Substitutions in a minibinder against PTS galactitol transporter subunit IIB

The target was PTS galactitol transporter subunit IIB from Lactobacillus.

Target sequence: MKKKLLYVCCGTGIATSTILNKKVTDIVSDLKIPFEIVQCTVADIPAKVASRRPDLIVSSTMISADIGDVPVVLGQSLLTGIGKEKTVAKIKEILEG

Starting binder sequence: SRYTRRGIRIAKRIIRKLGSIEAVIKFARRLAEKGDELIELALLLVSFAEHYLAGMLSDKLARMYGRRMGEIIRRNEEEFEEVYEEIR

Folding the sequences together gives this model.
């Protein structure tokens, strides 16, 4: 089974980053697949993507750097609850594909 | 583009009118009730507001948000206006 790599990025707070990481971990654990989650800063994303290309980025901010076609999902949905079910479905779709 | 500038202008106006991230989130929940694309607009607006209020919104980032928000507003003008009138 191929291990999935996820980056979790928050633009505006450490507590938000921790909460987002937990919520993403819970979602991905339900898939029962091998995975690794790395917490990143916005500033680190270009270098980290160039070094190890992730299968998905869950971010509280849009990524302004050129990262090619790496899928990005807006993590605010998981923090605010707005459209959470659609976001969870999108994350699972990207990781299962 | 014109849609990019409109998206930025509208978002800033909403944030200035409402005055807090909590109020922006309440408005965003109202937007999200109007359709699937409005869910995306709601999330973009909250993210934009967080960065704007924190002083962390670069010009490049603002244009990226503005372009996408402006595109959604243009395609969903009636639904957007229904909610926007509540705070005008």

All structures and binding changes described here were predicted by a computational model, and none was measured.

The first candidate, L61E, was predicted to be highly unfavorable to binding when placed in the starting design, which served as the parent. In helix 4 of the binder, L61 had rested against target M62, whereas the glutamate variant gave no reliable complex. A charged group was probably a poor replacement for leucine beside a nonpolar methionine.

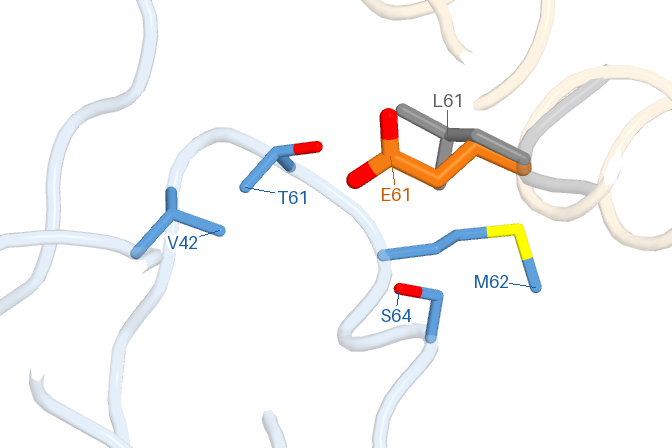
L61E overlaid on the parent's pose, with the old side chain in gray, the new one in orange, and target V42, T61, M62 and S64 in blue. Each close-up shows one of several predicted models, with close polar atoms joined by dashes; the text goes by what most predictions agree on, which may be fewer bonds.

Against the parent, V46I likely lost on predicted binding by a wide margin. Binder V46, in helix 3, had only grazed target Q76 and T80, yet with isoleucine the model could not place the binder with confidence. There may have been no room for an extra carbon, though such light contacts did not explain so large a loss.

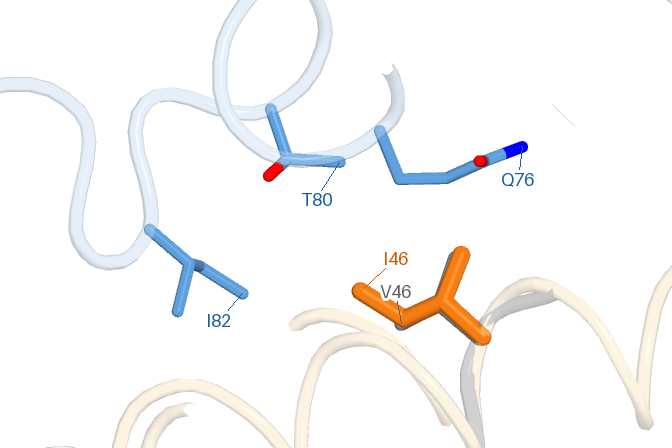
V46I overlaid on the parent's pose, near target Q76, T80 and I82.

In terms of computed binding, L43F was a long step backward from the parent. L43, in binder helix 3, had nestled against target Q76, S77 and I82, and no dependable arrangement emerged with phenylalanine. Since both side chains are hydrophobic, the size and rigid shape of the ring were the likely problem.

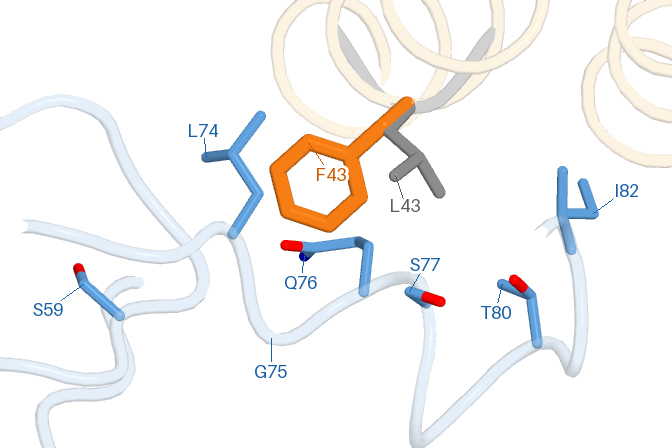
L43F overlaid on the parent's pose, among target residues including Q76, S77 and I82.

Carrying R29L, the modelled complex appeared far less stable than the parent's. From binder helix 2, R29 had hydrogen-bonded to the backbone of target T80 and lain against target I82. The variant's placement was uncertain. Leucine offers nonpolar surface but lacks arginine's reach and side-chain donors, which suggested that the bond to the backbone mattered.

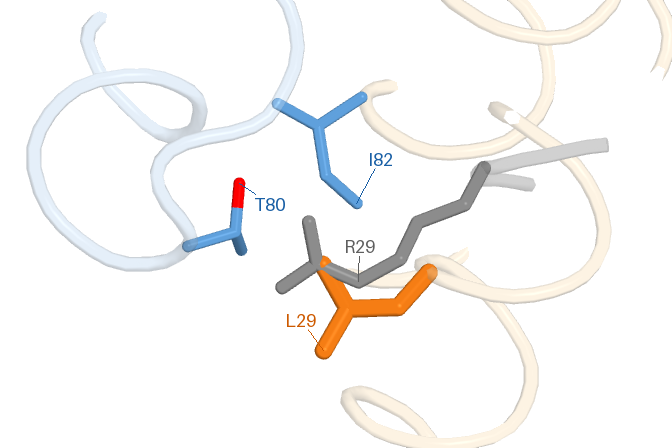
R29L beside target T80 and I82.

D36Q left the binder's predicted hold on the target much looser than the parent's. D36, in binder helix 3, had touched target K86 and formed a salt bridge with it, while the glutamine candidate had no well-defined binding position. Glutamine is longer and uncharged, so losing the charge pair was a plausible cause.

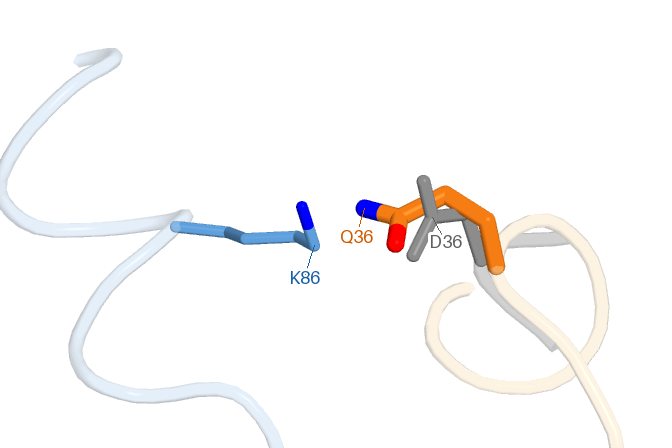
D36Q overlaid on the parent's pose, next to target K86.

The binder with L43E was expected to bind far less avidly than the parent. The leucine's fit against target Q76, S77 and I82 gave way to a complex that could not be modelled reliably, perhaps because burying a carboxylate is costly. Together with L43F, this suggested that the position needed both nonpolar character and a shape close to leucine's.

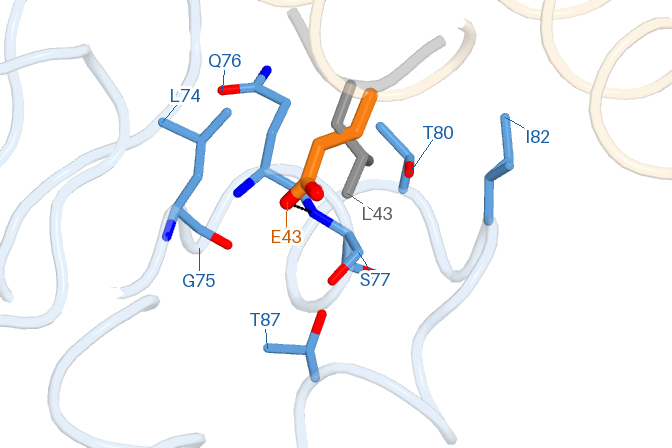
L43E among target residues including L74, Q76, S77 and I82.

M56N, when placed in the parent, seemed inconsequential for predicted binding. M56, in a binder loop, had leaned on target T12, and asparagine only brushed target G11 and T12. The methionine contact apparently contributed little. With nothing gained, the starting design remained the parent.

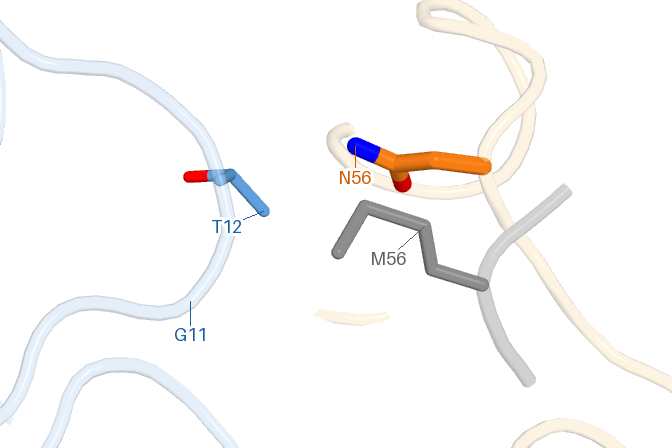
M56N near target G11 and T12.

Against the parent, K26E likely won on predicted binding. Neither lysine nor glutamate at this position in binder helix 2 kept up a contact with the target, although elsewhere binder L61 gained packing against target T61. Reversing the charge may have eased repulsion in a binder rich in arginine and lysine, but the contacts offered no direct explanation. This candidate became the parent.

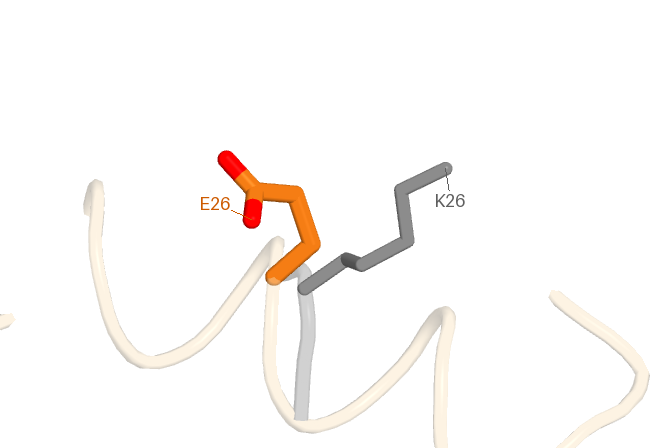
K26E on the binder, with no target residue close enough to be drawn.

For modelled binding, I39E was a major setback relative to the new parent. I39, in binder helix 3, had lain against target K86. Glutamate formed a salt bridge with that lysine and touched target G83, but binder V46 lost its packing on target Q76, as did binder L61 on target T61. The new charge pair may have shifted the binder at the expense of its wider fit.

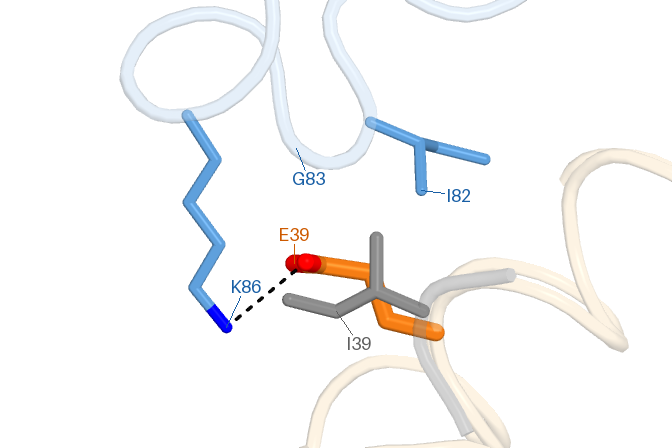
I39E with target I82, G83 and K86.

With Y65I, the computed complex appeared much less stable than the parent's. Y65, in binder helix 4, had both packed against target M62 and hydrogen-bonded to its backbone. The isoleucine candidate yielded no trustworthy bound structure. The substitution removed the aromatic ring and the hydroxyl together, so either or both could have accounted for the loss.

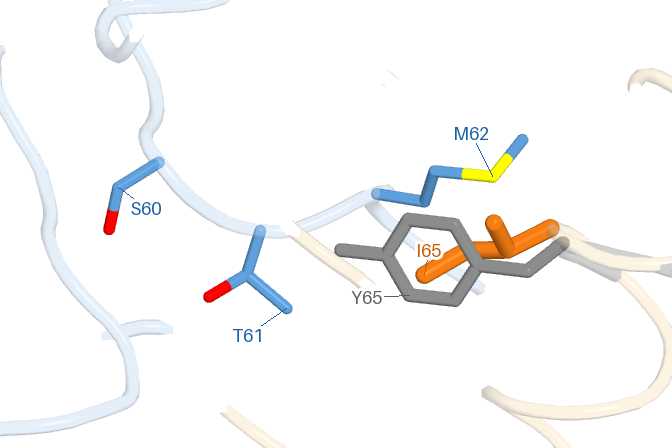
Y65I overlaid on the parent's pose, beside target S60, T61 and M62.

L61N loosened the binder's predicted hold compared with the parent. The leucine had packed against target T61 and M62, while asparagine merely skimmed those residues and target S64. Binder Y65 gained a hydrogen bond to target T61, and binder S47 lost its packing against target Q76. The penalty was milder than for L61E, but both results pointed to a preference for a nonpolar side chain here.

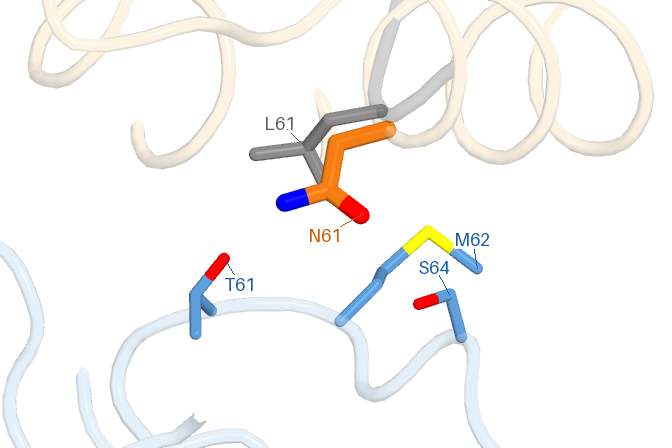
L61N near target T61, M62 and S64.

The candidate with L44K was predicted to bind much less avidly than the parent. From binder helix 3, L44 had contacted target M62 and L74, and with lysine the model found no convincing way to seat the binder. Those two hydrophobic target side chains probably offered nothing to compensate for burying a positive charge.

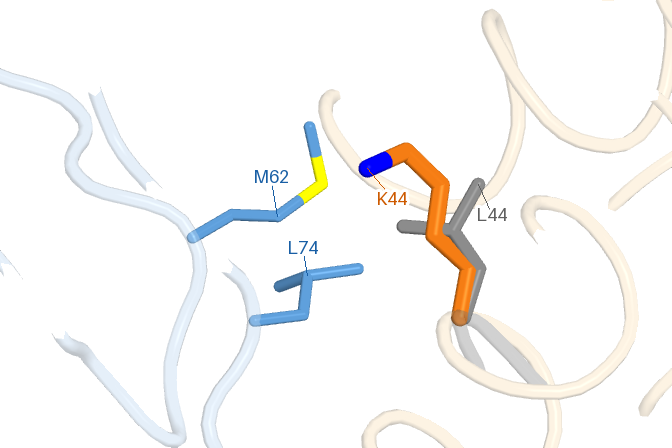
L44K overlaid on the parent's pose, next to target M62 and L74.

Introduced into the parent, Y3E seemed favorable to predicted binding. This position in binder helix 1 had no lasting contact with the target before or after, so the contacts did not explain the gain. Like K26E, the substitution lowered the binder's net charge, and glutamate also tends to suit the first turn of a helix. Either effect might have helped. The design carrying both K26E and Y3E became the parent.

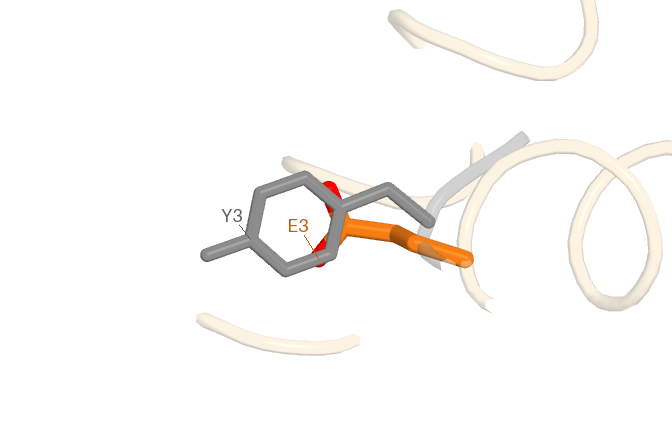
Y3E on the binder, with no target residue near enough to be shown.

Set against that parent, S47A likely lost heavily on computed binding. S47, in binder helix 3, had hydrogen-bonded to the backbone of target S60 and to target Q76, against which it also packed. The alanine variant could not be positioned with any certainty. Because alanine lacks only the serine hydroxyl, that small polar group appeared to be an important anchor.

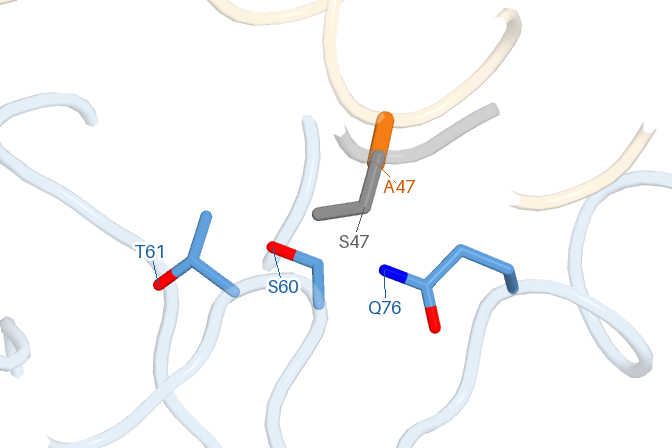
S47A with target S60, T61 and Q76.

In terms of predicted binding, E50K was neither a gain nor a loss relative to the parent. E50, in binder helix 3, had hydrogen-bonded to target Q76. Lysine also bonded to that residue and added packing against it, while binder S47 lost its own bond to it. A glutamine amide can both donate and accept hydrogen bonds, which may explain why either charge served. The substitution was not carried forward.

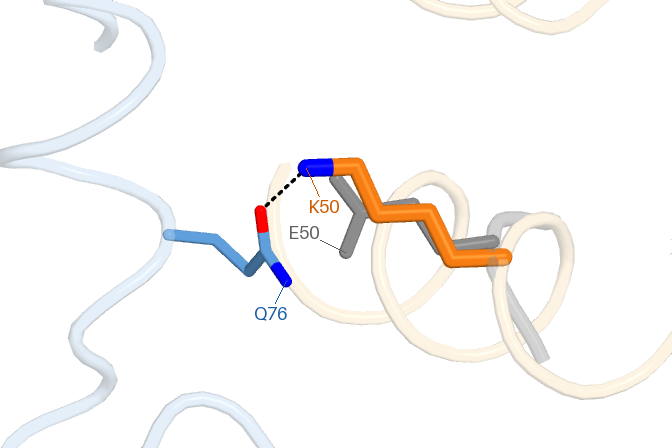
E50K beside target Q76.

Carrying R68M, the modelled complex appeared far less stable than the parent's. R68, in binder helix 4, had made only glancing contact with target M62, and methionine packed against it. However, binder L44 lost its packing on target M62, binder L61 on target T61, and binder M64 on target I63. The new side chain may have competed for an already occupied surface and displaced its neighbors.

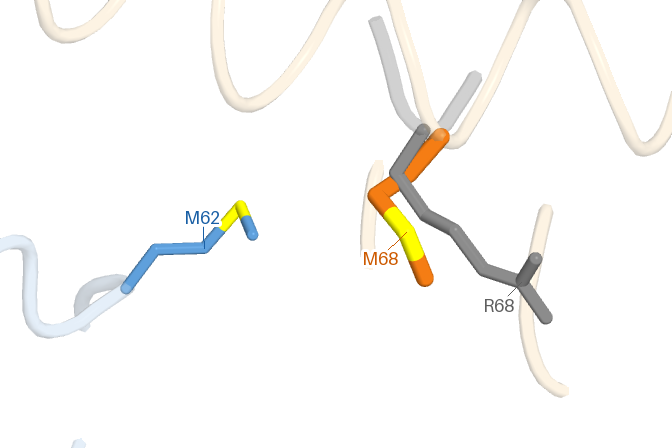
R68M next to target M62.

The best design overall was the starting binder with K26E and Y3E. It was predicted to bind far better than the start, and its interface was modelled with confidence.

Final binder sequence: SRETRRGIRIAKRIIRKLGSIEAVIEFARRLAEKGDELIELALLLVSFAEHYLAGMLSDKLARMYGRRMGEIIRRNEEEFEEVYEEIR

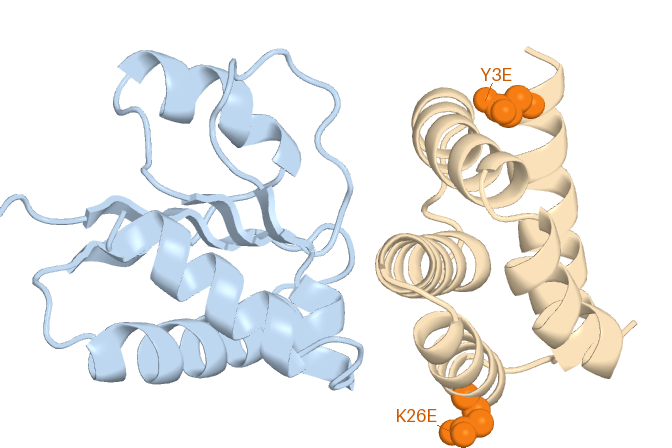
The whole final complex, with the target in pale blue, the binder in pale orange, and the side chains introduced by Y3E and K26E as orange spheres.

Taken together, the predictions favored a binder that covered the target's nonpolar side chains with closely fitted aliphatic ones. Leucine was preferred at binder position 43, against target Q76, S77 and I82, at position 44, against target M62 and L74, and at position 61, beside target T61. Valine was preferred to isoleucine at binder position 46, and isoleucine to glutamate at position 39.

Around that packing, the predictions favored side chains able to hydrogen-bond to the target's backbone: binder R29 to target T80, binder S47 to target S60, and binder Y65 to target M62. They also favored the acidic binder residue D36 opposite target K86. Binder I25, H51 and M64 made contacts in the final interface too, but were never varied. Binder position 50 accepted either glutamate or lysine as a partner for target Q76, and position 56 tolerated asparagine.

The predictions argued against charged or polar replacements for the interface leucines, added bulk at binder positions 43 and 46, and removal of the polar anchors. They also disfavored gaining a local contact at the cost of packing elsewhere, as with I39E and R68M. The only predicted gains came from keeping the interface residues intact and placing glutamate at two positions outside the contact surface.